# Designing a minibinder for a Clavibacter protein

The target is a putative peptidoglycan binding domain protein from Clavibacter michiganensis.

Target sequence: MISTGTPPDVSTSNAASRHCDEHYSYHLGDDRPSDVNHFPAYEDVSIETGRCTLEKGTRGEGVATLQASLSQCYHRGLTEDGIFGTATDNVLLAVQRQIGVTVYGVYGPNTGSAMLHTGNPCRRVPADVIRE

Starting binder: MSLERIDRRDVTVLRLEKEDGSFRLDLRIRRSEAKSEEERREILREAFERLLEKKEEYEGEEEITEEIVEEIIESILEVLRKFGVKADFVWRIR

Backbone model:
Amino acid sequence: MISTGTPPDVSTSNAASRHCDEHYSYHLGDDRPSDVNHFPAYEDVSIETGRCTLEKGTRGEGVATLQASLSQCYHRGLTEDGIFGTATDNVLLAVQRQIGVTVYGVYGPNTGSAMLHTGNPCRRVPADVIRE
Amino acid sequence: MSLERIDRRDVTVLRLEKEDGSFRLDLRIRRSEAKSEEERREILREAFERLLEKKEEYEGEEEITEEIVEEIIESILEVLRKFGVKADFVWRIR
């Protein structure tokens, strides 16, 4: 069953879908020495490094980072092999349902802004880091 | 290495990176963190100066490691603490 609520993560403003082929590290500037979180990203000349997508058929470092978040932060028992297959798709659908975003099996900026990302502790990465 | 300032409406980014693509660190300072434009300019000036010192310190380094990134972040946190402000760091190494 697919939700018809929140619009999909993929935007028509992107001339072509950009896959998240790597990851970036996020650190909140306070006194906590180990607060590092990793999120799927791609290299850009701009500051919008998390404005990318992952979907079934995608592979690479971005997929592995997403899988780590789904496994470690949502306890879903997912292999972090960097291959977005049926298992990853099923887990992402379940997590999208759990966190209340559009349930369609594509990771993008809306899902990325709403979900917890792997780190110690797991936490959200601010939307303006993901989208901007 | 290069050090660049990128201004947006609500945030300024100070970007330190190696030209070979092996390292990038963005210090993000939101406009809302400063009590006034005068304070914002001072925060940015001091943060930029500290990042310039780190750029010079690590200019010849072949490999930027996580330990080096942590040292750079800690050095910048010293500046931010003087003003009582928070900022974000977004970085990657290859």
């Amino acid at each position: 069953m697919i939700s018809t609520g929140t619009p999909p993560d993929v935007s028509t403003s992107n001339a072509a879908s950009r896959h998240c082929d790597e990851h970036y590290s996020y650190h909140l500037g306070d006194d906590r020495p180990s607060d590092v979180n990793h999120f799927p990203a791609y290299e850009d000349v701009s500051i919008e490094t998390g404005r990318c997508t992952l979907e079934k058929g995608t592979r690479g470092e971005g997929v592995a980072t997403l899988q780590a978040s789904l496994s470690q932060c949502y306890h879903r028992g997912l292999t972090e092999d960097g291959i977005f297959g049926t298992a990853t798709d099923n887990v992402l659908l379940a997590v999208q349902r759990q966190i209340g975003v559009t349930v369609y099996g594509v990771y993008g900026p809306n899902t990325g802004s709403a979900m917890l990302h792997t780190g110690n502790p797991c936490r959200r990465v601010p939307a303006d880091v993901i989208r901007e | 290495m290069s050090l660049e300032r990128i201004d947006r409406r609500d945030v300024t980014v100070l970007r330190l990176e190696k030209e070979d693509g092996s390292f990038r660190l963005d210090l993000r300072i939101r406009r809302s963190e400063a009590k006034s434009e005068e304070e914002r300019r001072e925060i940015l000036r001091e943060a930029f100066e500290r990042l310039l010192e780190k750029k010079e310190e690590y200019e010849g380094e072949e490999e930027i490691t996580e330990e080096i990134v942590e040292e750079i972040i800690e050095s910048i946190l010293e500046v931010l603490r003087k003003f009582g402000v928070k900022a974000d760091f977004v970085w990657r190494i290859r």

Every structure and binding outcome here is predicted, not measured.

## R8F+F89Q+R94W

On the binder, R8 in strand 1 grazes target S46 and I47. F89 in strand 4 pairs backbones with target H27 and touches G29, while terminal R94 salt-bridges target E22 and E43. What effect should we expect on binding?

Result: Binding is expected to diminish sharply. No reliable complex emerges, and the blame cannot be divided. The starting design remains the current lead.

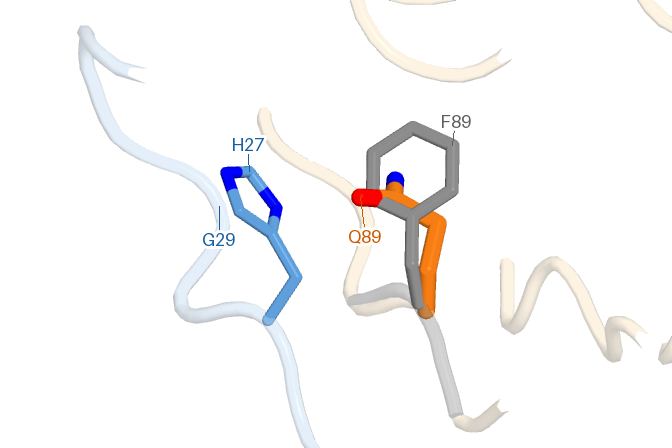
F89Q near target H27 and G29, with the old side chain gray, the new orange and target residues blue. Each close-up shows one of several predicted models, with close polar atoms joined by dashes; only those that persist from model to model count as bonds in the text.

## I6W+V11W+R92N

I6 in strand 1 rests against target I47, which V11 in strand 2 only brushes. R92 in strand 4 contacts target Y24 and salt-bridges E43. Does this design show enhanced affinity?

Result: No, predicted affinity is greatly diminished. Both tryptophans reach target I47, and N92 hydrogen-bonds to target H23's backbone. However, the salt bridges from binder positions 92 and 28 disappear, perhaps outweighing those contacts.

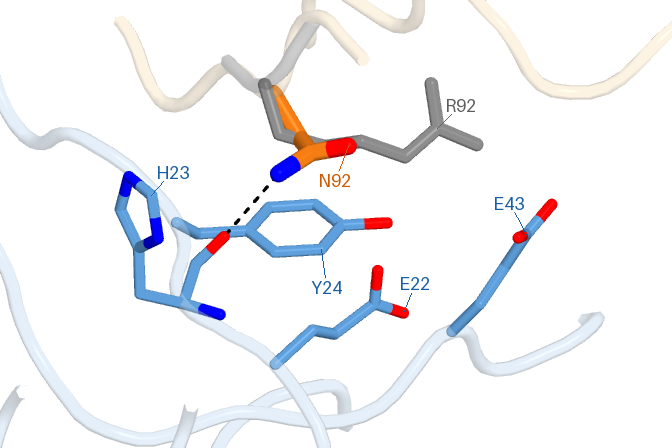
R92N beside target E22, H23, Y24 and E43.

## A87S+R92W

Loop residue A87 bonds backbone to backbone with target G29, and R92 engages target Y24 and E43. Better binder, worse or equivalent?

Result: Far worse, by prediction. Serine keeps the backbone bond. Tryptophan touches target Y24 and E43 without a salt bridge, and binder R24 also loses its bonds to them. Bulk seems a poor replacement for charge.

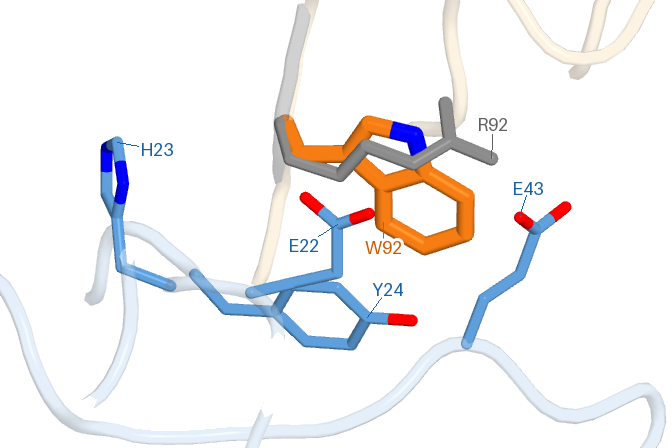
R92W beside target E22, H23, Y24 and E43.

## R28Y+F89S+W91Q

R28 in strand 3 salt-bridges target D128. F89 and W91 pair strand 4 with target H27 and S25, and W91 also contacts target V36. Is the interaction likely to be reinforced?

Result: No, likely severely undermined. No convincing bound arrangement appears. Losing the aromatics may destabilize the strand pairing, though the lost charge could also matter.

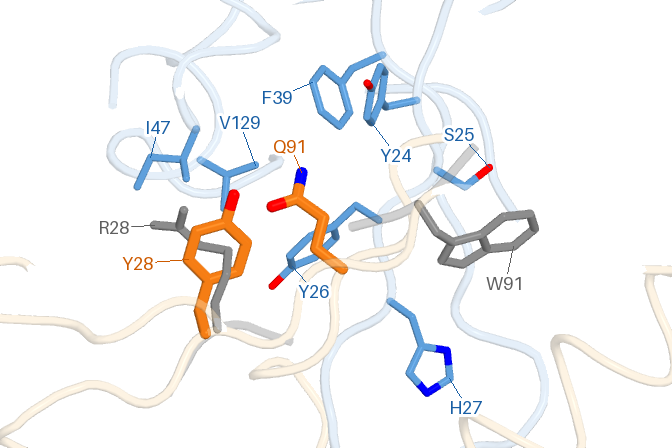
W91Q and R28Y overlaid on the earlier pose, near target S25, H27, I47 and V129.

## R24N

R24 in strand 3 salt-bridges target E43 and hydrogen-bonds to target Y24 and the D44 backbone. Is asparagine harmful or helpful?

Result: Harmful, the prediction suggests. N24 touches target Y24 but makes none of those bonds, probably because it is short and neutral. Binder I6 also leaves target I47.

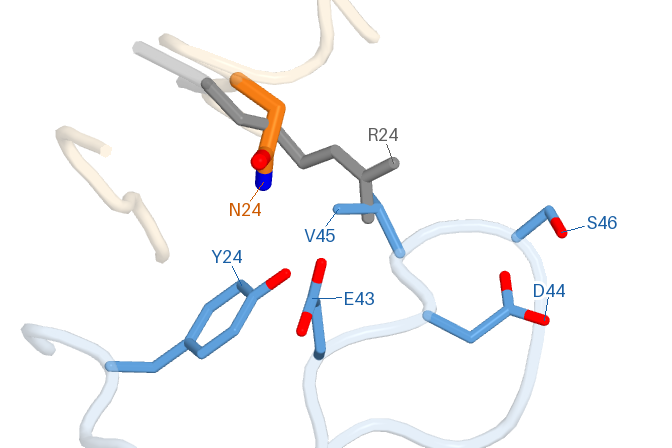
R24N near target Y24, E43 and D44.

## R28L+R30Q+R94E

R28 and R30 in strand 3 salt-bridge target D128, as R94 does target E22 and E43. Is binding better afterward?

Result: No, it is predicted to be much worse. No dependable complex forms. Plausibly, both acidic patches lose their partners, and E94 adds repulsion.

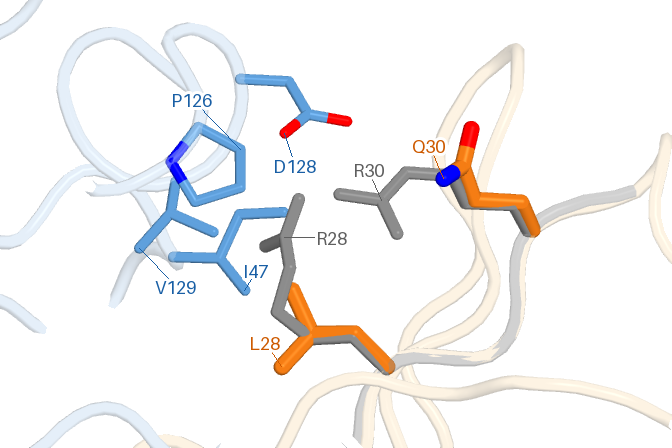
R28L and R30Q overlaid on the earlier pose, near target I47, P126, D128 and V129.

## R24K

Lysine replaces the arginine that bonds to target Y24, E43 and D44. What is the expected effect?

Result: Essentially none is expected, and the current lead stays. K24 preserves those bonds. Compared with asparagine, this suggests that the position needs length and positive charge.

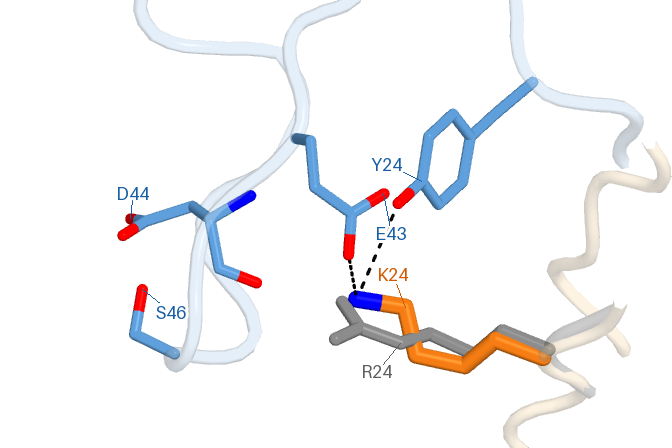
R24K near target Y24, E43, D44 and S46.

## V11I

V11 in strand 2 lies at the fringe of target I47. Does isoleucine enhance affinity?

Result: Yes, predicted affinity is enhanced, and this becomes the current lead. I11 only skims target I47 and D128. The slightly larger side chain may improve local packing, but the contacts explain little.

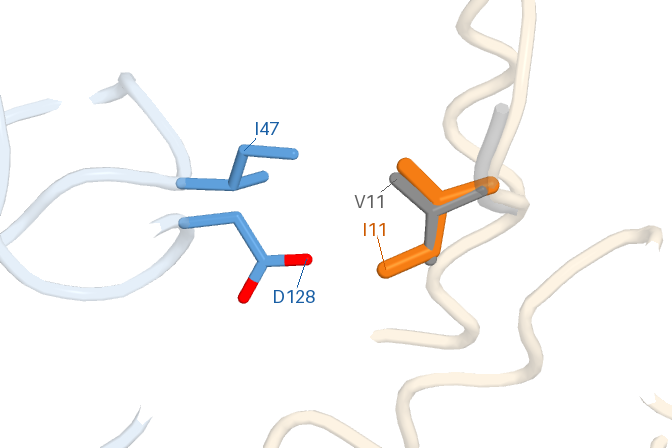
V11I near target I47 and D128.

## R24Y+I73T+R94H

R24 and R94 both salt-bridge target E43, while I73 in helix 2 leans on target P33. Is this binder better, worse or equivalent?

Result: Much worse, as modelled. The binder finds no trustworthy placement, possibly because tyrosine and mostly neutral histidine cannot replace the positive charges.

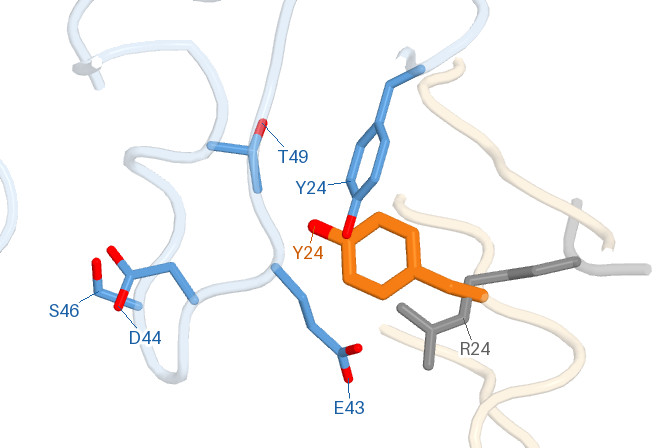
Binder R24Y near target Y24, E43 and D44.

## I11K+A87K

I11 lightly contacts target I47 and D128, and loop residue A87 bonds to target G29's backbone. Are lysines likely to reinforce the interaction?

Result: No, they likely undermine it. K11 gains a salt bridge to target D128 and K87 keeps the backbone bond, but binder K86 loses a contact with target D30. The cause is unclear, though extra positive charge evidently guarantees nothing.

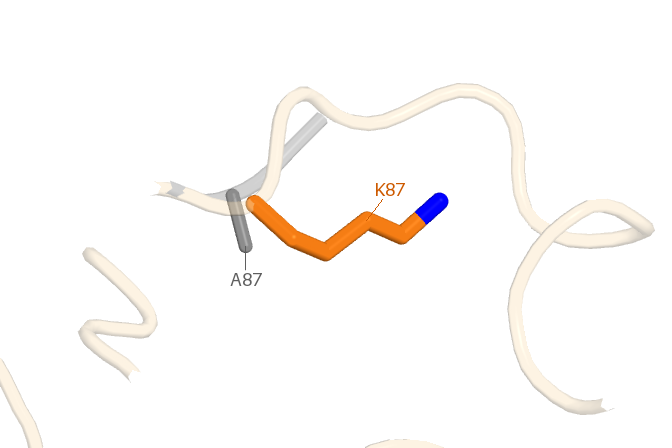
A87K, with no target residue close enough to draw.

## R28L+I73M+W91F

R28 engages target D128 and V129, I73 touches target P33, and W91 lies against target S25 and V36. Harmful or helpful?

Result: Harmful, according to the prediction. F91 keeps tryptophan's contacts and M73 adds target H27, but L28 merely brushes target V129. The lost bonds to target D128 are the likeliest cause.

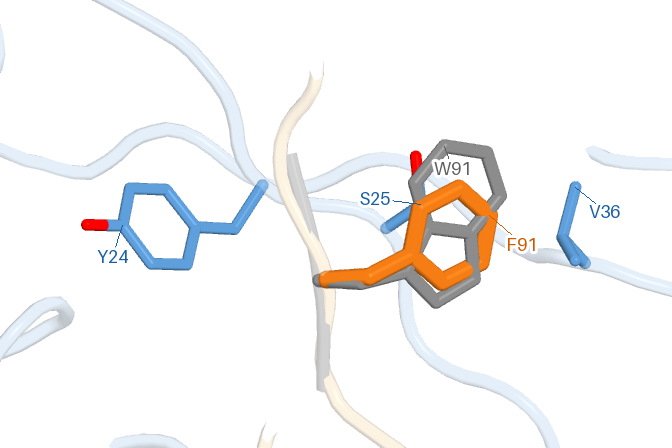
W91F near target Y24, S25 and V36.

## R92Y

This substitution alone removes the strand 4 arginine facing target Y24 and its acidic neighbors. Is binding better, or not?

Result: Not better: predicted binding is far worse, with no credible complex. The isolated change shows that R92 matters, probably through its charge.

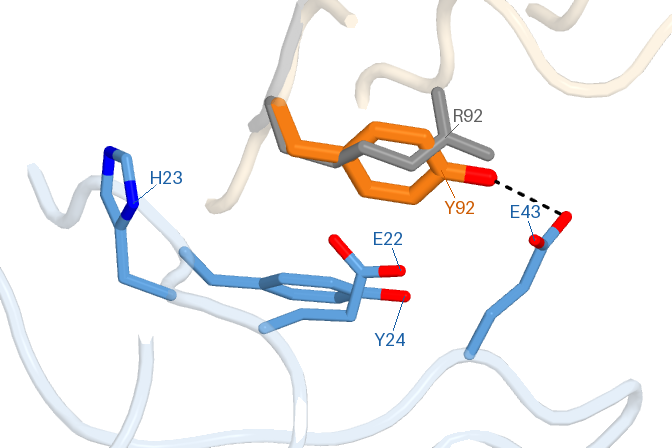
R92Y beside target E22, H23, Y24 and E43.

## R9E+Y58F

Neither loop residue R9 nor Y58 in helix 1 touches the target consistently. What should we expect?

Result: Binding is expected to improve, and both substitutions join V11I in the current lead. Neither new residue makes lasting target contact. Binder R81 gains a salt bridge to target D31, while K86 loses one to target D30 and R28 loses its bond to target D128's backbone. Any benefit seems indirect.

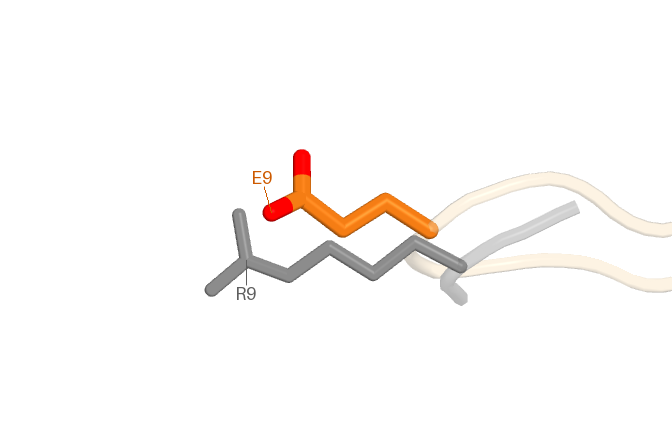
R9E, with no target residue close enough to draw.

## R94H

The binder's terminal R94 salt-bridges target E22 and E43. Does histidine enhance affinity over the current lead?

Result: No, computed affinity falls steeply. H94 holds no persistent contact, and binder R81 loses its bridge to target D31. Histidine probably lacks the necessary reach and charge.

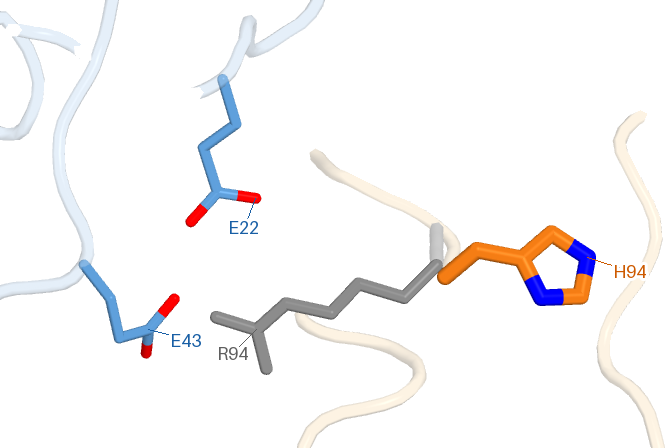
R94H near target E22 and E43.

## I11E+R92A

I11 skims target I47 and D128. In the current lead, R92 contacts target Y24 and salt-bridges E22. Better, worse or equivalent?

Result: A far worse predicted binder. A92 still touches target Y24 but loses the bridge, and E11 approaches negatively charged target E132. Lost attraction and new repulsion may both contribute.

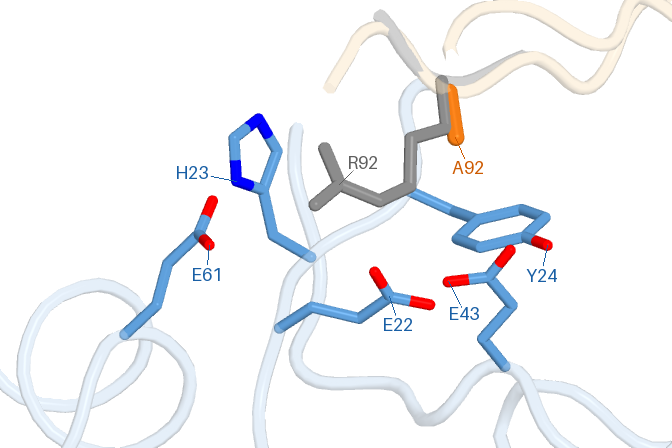
R92A near target E22, H23, Y24 and E43.

## L14F+E74R+W91F

L14 in strand 2 has no stable target contact, E74 in helix 2 meets target P33, and W91 contacts target S25 and V36. Is the interaction likely to be reinforced?

Result: Yes, likely reinforced, and all three substitutions are kept. F14 stays off the interface, R74 grazes target P33, and F91 preserves tryptophan's contacts. These contacts do not explain the gain, and no single substitution can take credit.

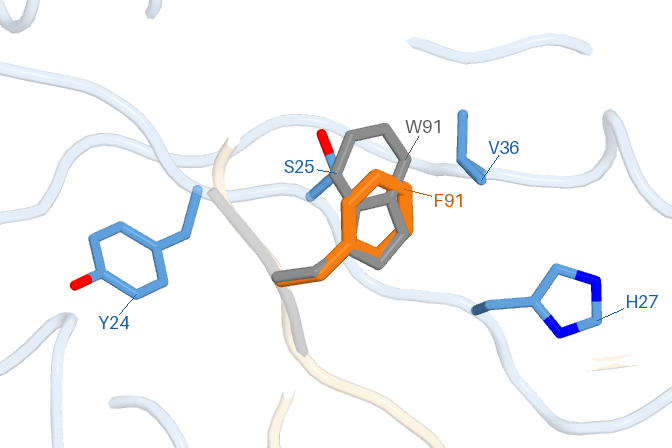
W91F near target Y24, S25, H27 and V36.

## What this target wants

The best design carries R9E+V11I+L14F+Y58F+E74R+W91F and is predicted to bind far better than the start.

Final sequence: MSLERIDREDITVFRLEKEDGSFRLDLRIRRSEAKSEEERREILREAFERLLEKKEEFEGEEEITEEIVEEIIRSILEVLRKFGVKADFVFRIR

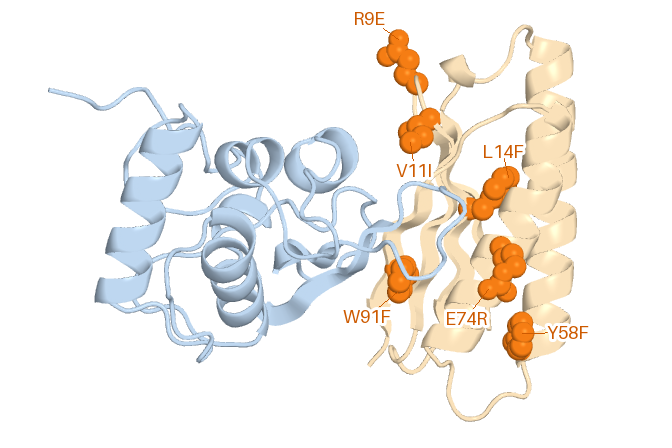
The final complex, with the target pale blue, the binder pale orange and substituted side chains as orange spheres.

The predictions favor long, positive side chains facing the target's acidic patches. Near target E22 and E43, that means arginine at binder positions 92 and 94, and arginine or lysine at 24. Binder R28 and R30 serve target D128, although they are tested only in combinations.

They also favor keeping strand 4 paired with target S25 and H27, with phenylalanine at binder position 89 and phenylalanine or tryptophan at 91. Between them, V90, never varied, nestles against target Y24, F39 and V129. Modest hydrophobic side chains at binder positions 6, 11 and 13 lie around target I47, with isoleucine preferred over valine at 11.

The models argue against neutralizing the salt-bridging arginines, even with large aromatics. Less certainly, since other substitutions accompany them, they disfavor polar residues at binder positions 89 and 91 and either charge at 11.